The surface that this antibody Fv covered on RcsF, a protein from Pseudidiomarina sediminum, centred on a short helix, the loop after it and the neighbouring strands. It offered a mixture of hydrophobic side chains, small polar ones and exposed backbone. All the structures and binding outcomes described here were computed predictions, and none was measured in an experiment.

The target sequence: MRLWLAALVALGSLAGCATVPESIPAGELERASQVEFIQPYELSRTDVSFTHLGTVYGASCQSPLASEKASQQVAMIRLKLATLEQQGNRVVFKRCEQNGEGSCSSGWRCEGEAYQMNPLR

The starting antibody: VH: EVQLQQSGPELVKPGASVKMSCKASGYTSTFYVVNWVKQSHGKSLEWIGRIIPILDDIFYNQKFKGKATLTVDKSSRTAHMELRSLTSADSALYFCVRLDKSRKRARIYWGQGTTVTVSS VL: DILLTQSPAILSVSPGERVSFSCRASQSIKKYLHWYQQRTNGSPRLVIKYASRLESGIPSRFSGSGSGTDFTLSINSVESEDIADYYCQQDKNELRTFGGGTKLEIK

Co-folded model of the target and the binder:
Amino acid sequence: MRLWLAALVALGSLAGCATVPESIPAGELERASQVEFIQPYELSRTDVSFTHLGTVYGASCQSPLASEKASQQVAMIRLKLATLEQQGNRVVFKRCEQNGEGSCSSGWRCEGEAYQMNPLR
Amino acid sequence: EVQLQQSGPELVKPGASVKMSCKASGYTSTFYVVNWVKQSHGKSLEWIGRIIPILDDIFYNQKFKGKATLTVDKSSRTAHMELRSLTSADSALYFCVRLDKSRKRARIYWGQGTTVTVSS
Amino acid sequence: DILLTQSPAILSVSPGERVSFSCRASQSIKKYLHWYQQRTNGSPRLVIKYASRLESGIPSRFSGSGSGTDFTLSINSVESEDIADYYCQQDKNELRTFGGGTKLEIK
Repeated sequence: MRLWLAALVALGSLAGCATVPESIPAGELERASQVEFIQPYELSRTDVSFTHLGTVYGASCQSPLASEKASQQVAMIRLKLATLEQQGNRVVFKRCEQNGEGSCSSGWRCEGEAYQMNPLR
Repeated sequence: EVQLQQSGPELVKPGASVKMSCKASGYTSTFYVVNWVKQSHGKSLEWIGRIIPILDDIFYNQKFKGKATLTVDKSSRTAHMELRSLTSADSALYFCVRLDKSRKRARIYWGQGTTVTVSS
Repeated sequence: DILLTQSPAILSVSPGERVSFSCRASQSIKKYLHWYQQRTNGSPRLVIKYASRLESGIPSRFSGSGSGTDFTLSINSVESEDIADYYCQQDKNELRTFGGGTKLEIK
């Protein structure tokens, strides 16, 4: 009943005044803001160009002794940062999965496809 | 340039299924979108859905969920649409529409259409 | 679903006249409105994209205008080769929809 949220997109687009977890430094938030999530149908636009950069991942992991739980929001921010590291400015969200495997007492892993979107000319 | 060749006319019985093809030839990109459009008796146009192969992403118009199935064979550059449980309402002209994307430009190509006639 | 209403259903004009096609959306689609021409027995051909951008290879007598909910396609001097059905189509969101079409006739 709770797992239907695993494919939730538009988390950042619906928040008017979102609270960012303290595990993300302010400088990293500003860097992440250079990347926007887009929907798959936007790839059909002919007023811009898209260059596909490959698959990217973002994760959030609560170590067993950490007080802050893993969050999907942190994983999504890190997905944008991974996109930026590929010199991308847009990312198509694919999925986020809640994951407790390994050394994480709670975990999130998000996957997307990174793009550089530019004006045509 | 890309050229799209659709499979030939289909005359089928009610309740049957039909699978039509749309083959791309010429200089093509691996980054593309294939759309399908239904035209009923030379007038109304309805968008059925599209497939984005690089994302493995398919979207259907709700009206065609359960009716249409979209696939692509990347190696042969051929898109397919299967229509199931055919009725006389499915008799129409069906177009494939390919959006081919490249770094410098995007181009939209229309196939010639595949006529499906469901005998009553 | 975003509904597109085209009017009138039929336009009858003499060669050389100016003609305008109307398309009205049931909600704002910003500039995400495109115009197609379909000649008898032909496939649709893109004429105008994003409300006002003329597609490459389309004669300059064609123009488009509008934004939001009201859109117009115009031909400033109709020629016989312009006899066709004209459709508006929107792609503001994932679901694409078409207008019902306007038939252009001579006389």

Antibody residues are marked HC or LC, for heavy or light chain, and unmarked residues belong to the target. Numbering runs sequentially along each chain.

At the start, HC Ile52, HC Leu55 and HC Asp57 gathered around Pro40, while HC Phe31 lay against Leu43, Phe50 and Tyr115. The third heavy-chain binding loop, CDR-H3, covered the end of the helix and the loop beyond it, and the light chain met Tyr41, Thr46 and Asp47. Each design was built from, and compared with, the best one so far, called the parent sequence.

The first design changed HC Val33 to Ile, in CDR-H1, and was predicted to strengthen binding. Valine had only grazed Ser44, whereas isoleucine rested against both Leu43 and Ser44, although HC Lys101 stopped packing against Leu43. The extra carbon probably helped fill a small gap beside the helix. HC Ile33 was carried forward.

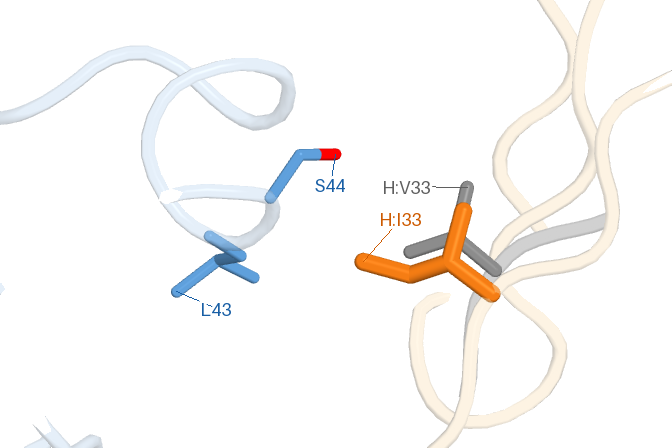
HC Val33 to Ile beside Leu43 and Ser44, with the old side chain in gray, the new one in orange and target residues in blue. Dashes in these pictures mark polar contacts in a single prediction; the text follows the consensus of the predictions, so the two can differ.

Changing HC Lys101 to His, in CDR-H3, gave a better predicted binder. Lysine had hydrogen-bonded to the backbone of Leu43 and Arg45. Histidine bonded to the backbone of Leu43 and Phe50 and lay against Ser49 and Phe50. Its compact polar ring seemed well suited to bridging helix and strand, even though HC Leu55 lost its packing with Leu43 and LC Tyr50 its packing with Thr46. This became the parent sequence.

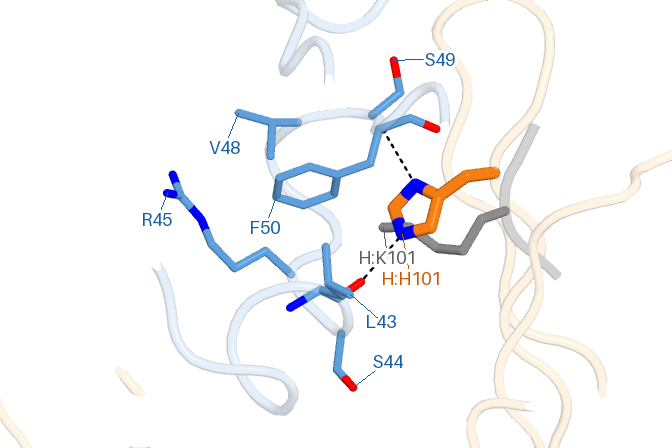
HC Lys101 to His, with Leu43, Arg45, Ser49 and Phe50.

The replacement of HC Ile33 to Tyr was predicted to weaken binding greatly. Tyrosine touched Leu43 and Ser44 just as isoleucine had, so the contacts alone did not explain the drop. A space that suited isoleucine may have been too tight for an aromatic ring. HC Ile33 stayed.

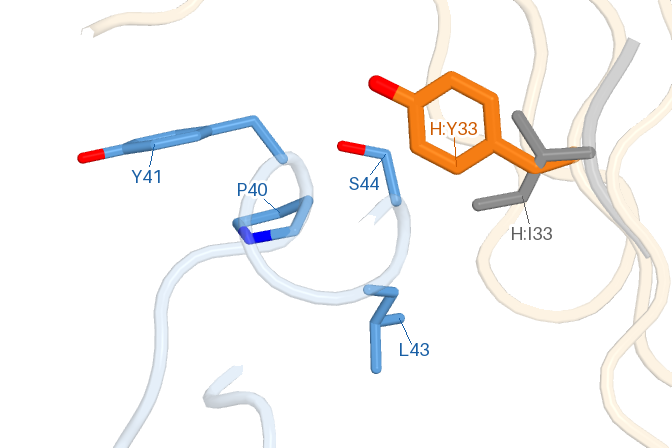
HC Ile33 to Tyr, near Pro40, Tyr41, Leu43 and Ser44.

In CDR-L3, LC Asn93 to Lys left predicted binding about the same. Asparagine had only brushed Tyr41, and lysine found no lasting partner on the target, so there was apparently little to lose. LC Tyr50 regained its packing against Thr46, but the replacement was not kept.

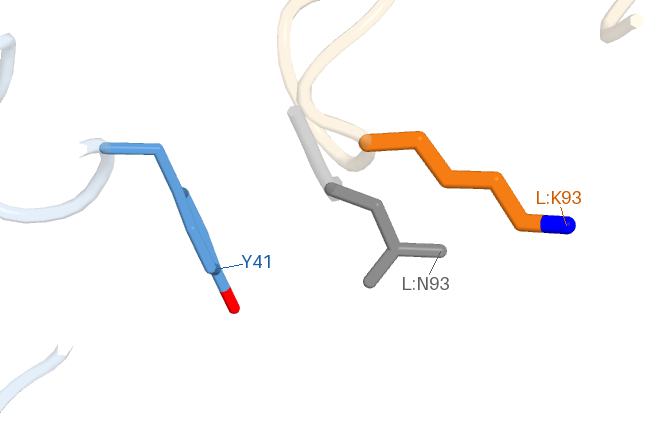
LC Asn93 to Lys, shown with Tyr41.

The next design paired HC Arg103 to Lys with HC Arg105 to Glu, both in CDR-H3, and the predicted effect was neutral. HC Lys103 made a backbone hydrogen bond with Ser49, where arginine had merely skimmed Arg121, and LC Tyr50 again settled against Thr46. HC Glu105 stayed at the fringe of Ser49 and Leu120, like the arginine before it, which suggested that charge mattered little there. The parent sequence was unchanged.

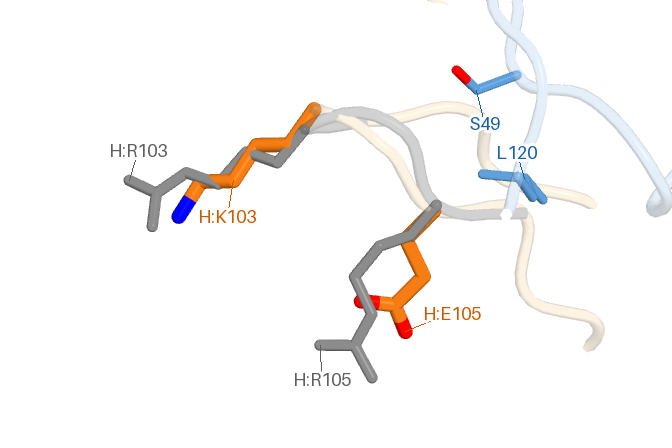
HC Arg103 to Lys and HC Arg105 to Glu, with Ser49 and Leu120.

Combining LC Tyr50 to Trp, in CDR-L2, with LC Glu94 to Phe, in CDR-L3, produced a poorer predicted binder. Tryptophan still lay against Asp47 but lacked tyrosine's hydrogen bond to the Thr46 backbone, and LC Lys49 lost its bond to that backbone too. Phenylalanine met Tyr41 as glutamate had. The looser hold on Thr46 was a plausible cause, though the replacements were not tested separately. Both were dropped.

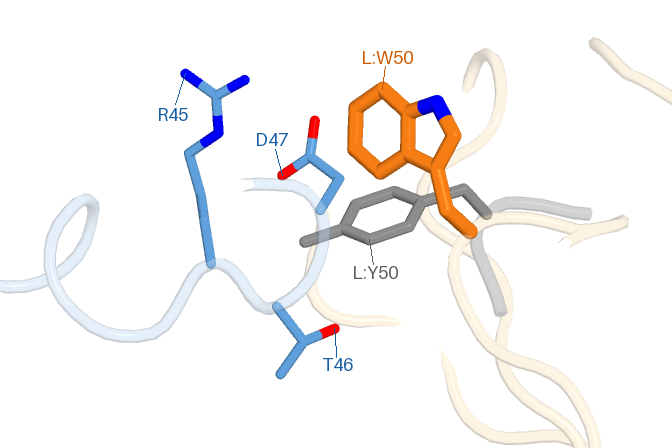
LC Tyr50 to Trp, beside Arg45, Thr46 and Asp47.

With LC Asn93 to His, predicted binding was essentially unchanged. Histidine made the same glancing contact with Tyr41 as asparagine. Such a ring can stack on tyrosine, but here it seemed too peripheral to do so, and it was not adopted.

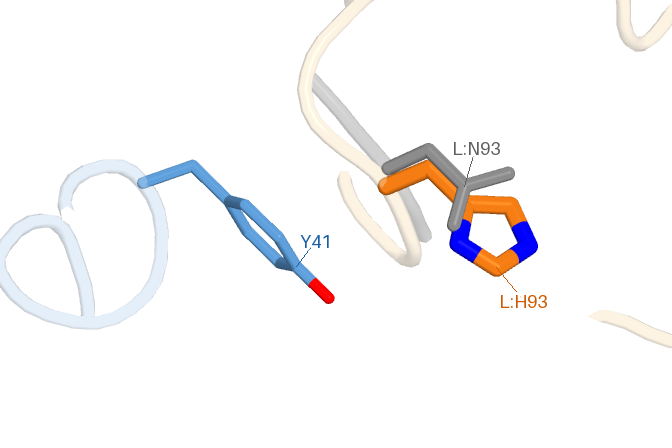
LC Asn93 to His, next to Tyr41.

A design carrying HC Phe31 to Tyr, in CDR-H1, and LC Arg96 to Tyr, in CDR-L3, had a strongly negative predicted effect. HC Tyr31 kept Leu43 and Tyr115 but lost Phe50. LC Tyr96 hydrogen-bonded to Ser44, as arginine had, and HC Arg50 gained contact with Tyr41. Either a hydroxyl in a hydrophobic patch or the exchange of a flexible cation for a rigid ring could have been costly. Neither replacement was retained.

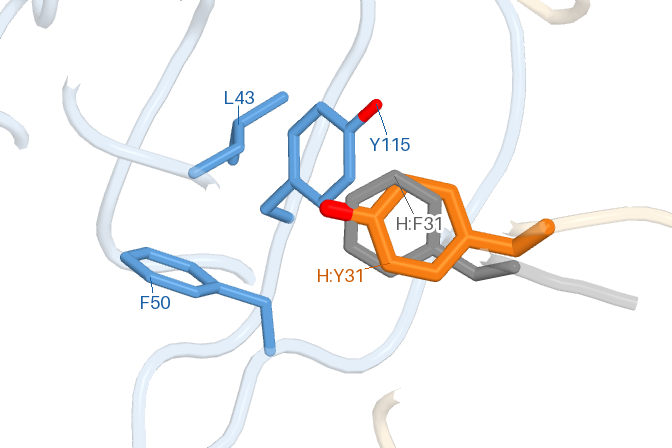
HC Phe31 to Tyr, with Leu43, Phe50 and Tyr115.

Changing HC Leu99 to Asn, in CDR-H3, was predicted to weaken binding. Asparagine preserved the packing against Ser44 and added a hydrogen bond to its backbone. Elsewhere, LC Arg96 gained a bond to the Tyr41 backbone and HC His101 lost its packing with Ser49. A polar amide must shed water to enter an interface, and the new bonds may not have repaid that cost. The parent sequence kept leucine.

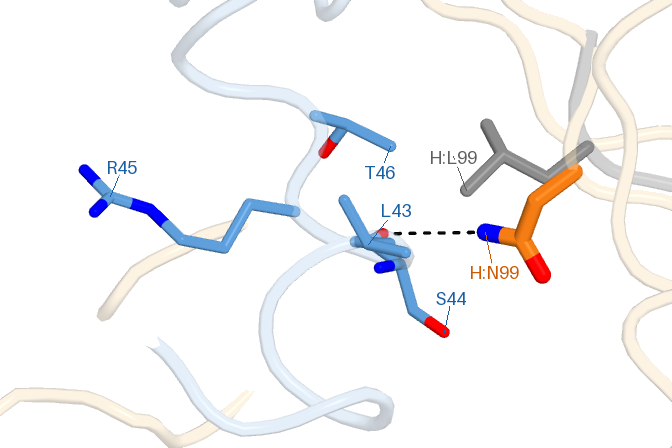
HC Leu99 to Asn, alongside Leu43, Ser44, Arg45 and Thr46.

On its own, HC Phe31 to Tyr gave a poorer predicted binder. The ring left Leu43, Phe50 and Tyr115 and lay against His52 instead, perhaps because the hydrophobic patch could not accommodate the added hydroxyl. The loss was smaller than when LC Arg96 to Tyr came with it, suggesting that the light-chain replacement had done harm as well. This design was set aside.

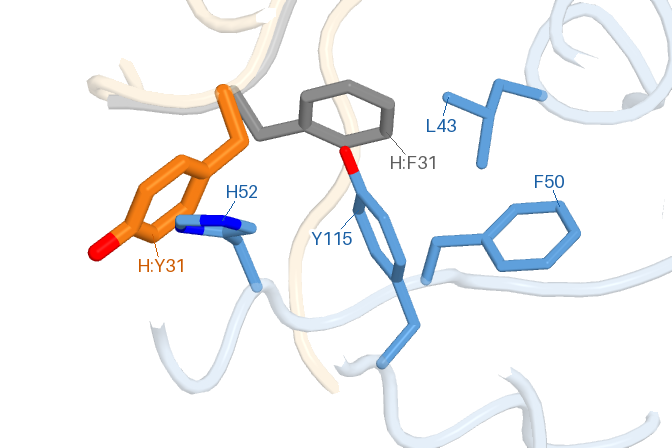
HC Phe31 to Tyr, among Leu43, Phe50, His52 and Tyr115.

HC Phe31 to Ala together with HC Leu99 to Ile was predicted to strengthen binding. Alanine gave up the ring's packing with Leu43, Phe50 and Tyr115 and only grazed Phe50 and His52, while isoleucine sat against Ser44 as leucine had. HC Ile52 now reached Leu43, but HC Ile33 lost its packing with Ser44 and LC Arg96 its hydrogen bond there. The smaller side chain or the different branching may have let the heavy chain settle differently on the helix, though neither could be credited alone. Both entered the parent sequence.

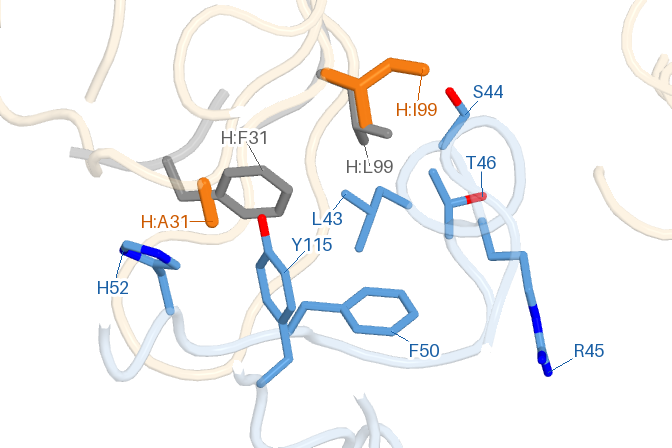
HC Phe31 to Ala and HC Leu99 to Ile, with Leu43, Ser44, Phe50, His52 and Tyr115.

For LC Lys49 to Tyr, in the framework, combined with LC Glu94 to Tyr, the predicted effect was negative. LC Tyr49 leaned on Thr46 instead of bonding to its backbone, and LC Tyr94 kept the contact with Tyr41. Thr46 also lost its bond from LC Tyr50 and its packing with HC Ala106. New contacts, from HC Ala31 to His52 and from LC Tyr32 and LC Asp91 to Arg45, apparently did not compensate. The pair was discarded.

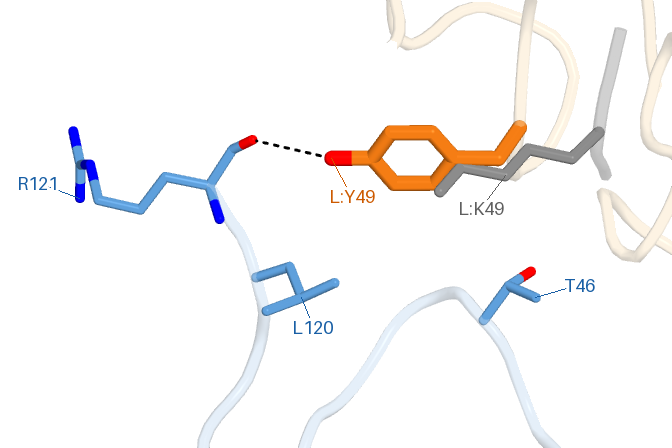
LC Lys49 to Tyr, with Thr46, Leu120 and Arg121.

The design with HC Arg105 to Trp and LC Lys49 to Leu was a poorer predicted binder. Tryptophan, like arginine, hardly reached Ser49 and Leu120. Leucine, whose side chain cannot donate a hydrogen bond, kept only a faint contact with Thr46. That lost bond was the likelier cause, despite new backbone bonds from HC Ser102 and HC Arg103 to Ser49 and a restored bond from LC Arg96 to Ser44. The parent sequence stood.

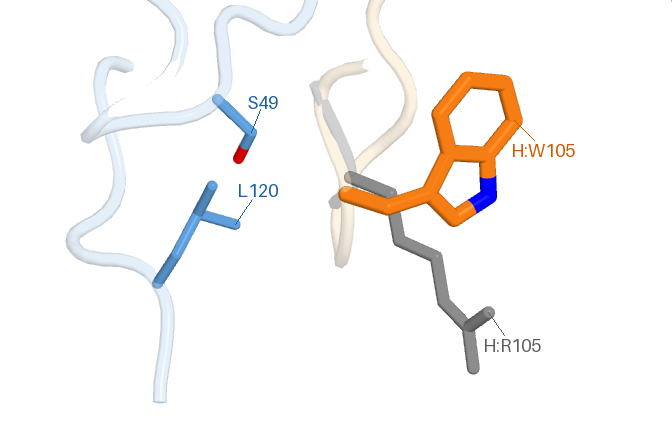
HC Arg105 to Trp, near Ser49 and Leu120.

Making HC His101 to Lys alongside LC Asn93 to Gly was predicted to weaken binding sharply. Lysine bonded to the backbone of Leu43, Arg45 and Val48 and still touched Phe50, but it lost histidine's bond to the Phe50 backbone and its packing with Ser49. HC Ile52 left Leu43, while HC Arg103 gained a backbone bond to Ser49. Glycine brushed Tyr41 as asparagine had. The earlier comparison of lysine and histidine pointed to the heavy-chain replacement, although glycine might also have loosened its own loop. Neither was kept.

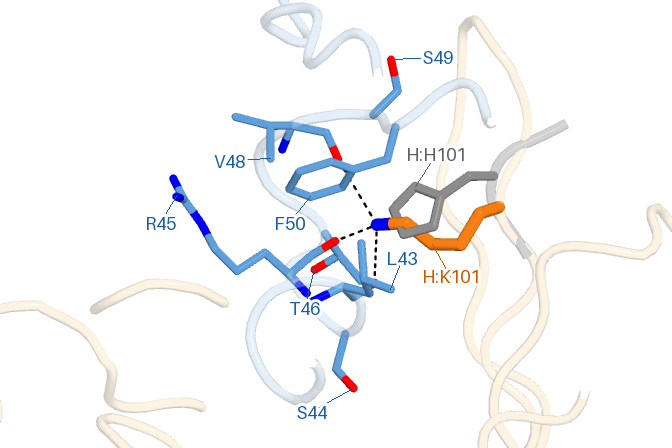
HC His101 to Lys, with Leu43, Arg45, Val48, Ser49 and Phe50.

HC Ile54 to Val, in CDR-H2, and HC Arg105 to His together made no clear difference to predicted binding. Valine still lay against His52, suggesting that the shorter side chain was enough, and histidine remained at the margin of Ser49 and Leu120. HC Ser102 and HC Arg103 formed backbone bonds to Ser49, and LC Arg96 bonded to Ser44, without evident benefit. The parent sequence stayed as it was.

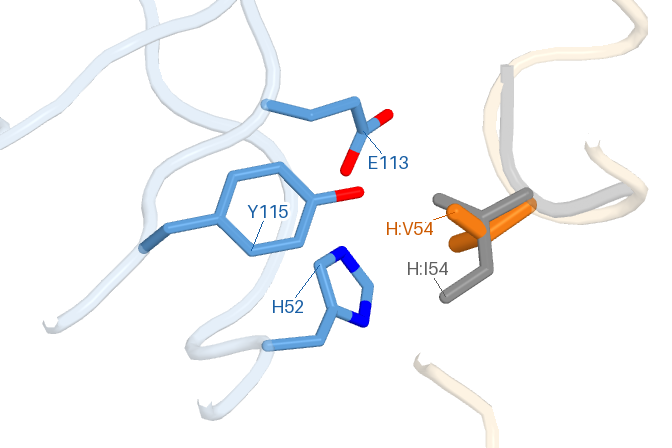
HC Ile54 to Val, shown with His52, Glu113 and Tyr115.

The predicted effect of LC Asn93 to Asp was neutral. Aspartate skimmed Tyr41 just as asparagine had, and it was not carried forward. Neither a positive nor a negative charge had mattered here, as might be expected at the rim of an interface.

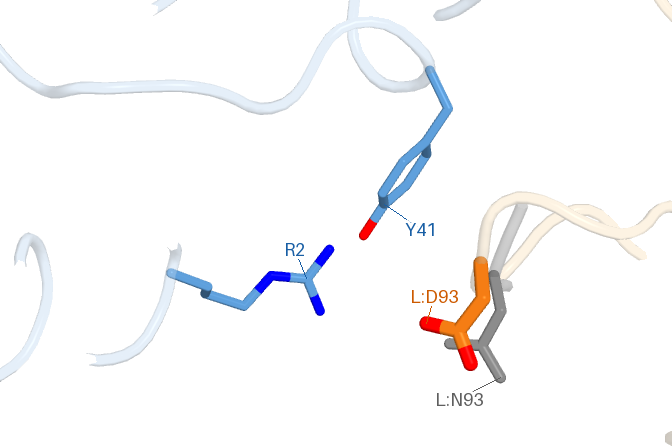
LC Asn93 to Asp, with Arg2 and Tyr41.

Changing HC His101 to Phe gave a much poorer predicted binder. Phenylalanine nestled against Leu43, Phe50 and Tyr115, and its main chain bonded to that of Phe50, but the bond to Leu43 and the packing with Ser49 disappeared. HC Ile33 and LC Arg96 regained Ser44, while HC Ile52 lost Leu43. A ring without nitrogens probably left target backbone covered but short of a polar partner. Histidine was retained.

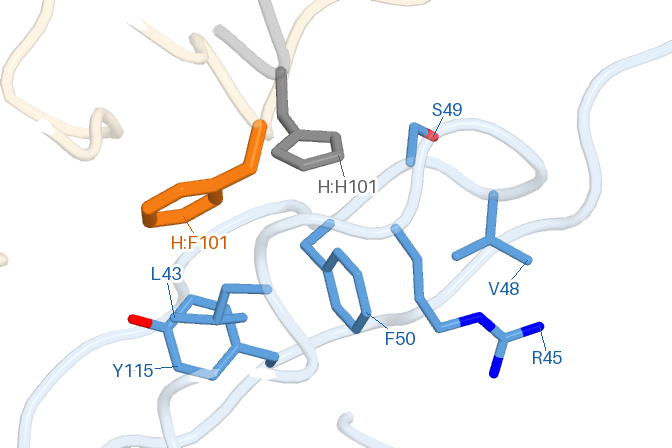
HC His101 to Phe, among Leu43, Ser49, Phe50 and Tyr115.

The best design overall carried HC Phe31 to Ala, HC Val33 to Ile, HC Leu99 to Ile and HC Lys101 to His, with the light chain unchanged. It was a far better predicted binder than the starting antibody, and its interface was modelled with confidence.

Its sequence: VH: EVQLQQSGPELVKPGASVKMSCKASGYTSTAYIVNWVKQSHGKSLEWIGRIIPILDDIFYNQKFKGKATLTVDKSSRTAHMELRSLTSADSALYFCVRIDHSRKRARIYWGQGTTVTVSS VL: DILLTQSPAILSVSPGERVSFSCRASQSIKKYLHWYQQRTNGSPRLVIKYASRLESGIPSRFSGSGSGTDFTLSINSVESEDIADYYCQQDKNELRTFGGGTKLEIK

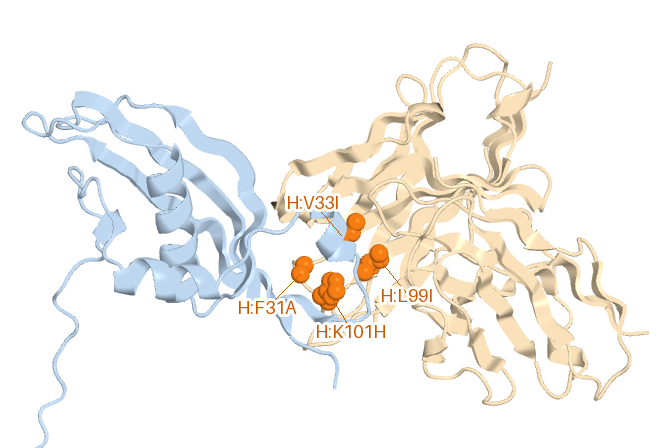
The whole final complex, with the target in pale blue, the antibody in pale orange and the side chains that differ from the start as orange spheres.

On this target, the predictions favored medium-sized aliphatic side chains around the helix: HC Ile33 on Leu43, HC Ile52 and HC Leu55 on Pro40 and Leu43, and HC Ile99 on Ser44. They also favored well-placed partners for exposed backbone. The clearest was HC His101, which linked Leu43 to Phe50 and outperformed both lysine and phenylalanine. LC Lys49 and LC Tyr50 appeared to serve Thr46 in the same way, since every design that replaced either fared worse, though each also carried another replacement.

The predictions argued against tyrosine at HC positions 31 and 33, probably also at LC position 96, and against asparagine at HC position 99. A ring at HC position 31 was dispensable, at least alongside HC Ile99, and LC position 93 and HC position 105 seemed to offer little to gain. Extra contacts alone did not reliably improve predicted binding, which appeared to depend more on a snug fit at the helix and on keeping the hydrogen bonds to the backbone of Leu43, Thr46 and Phe50.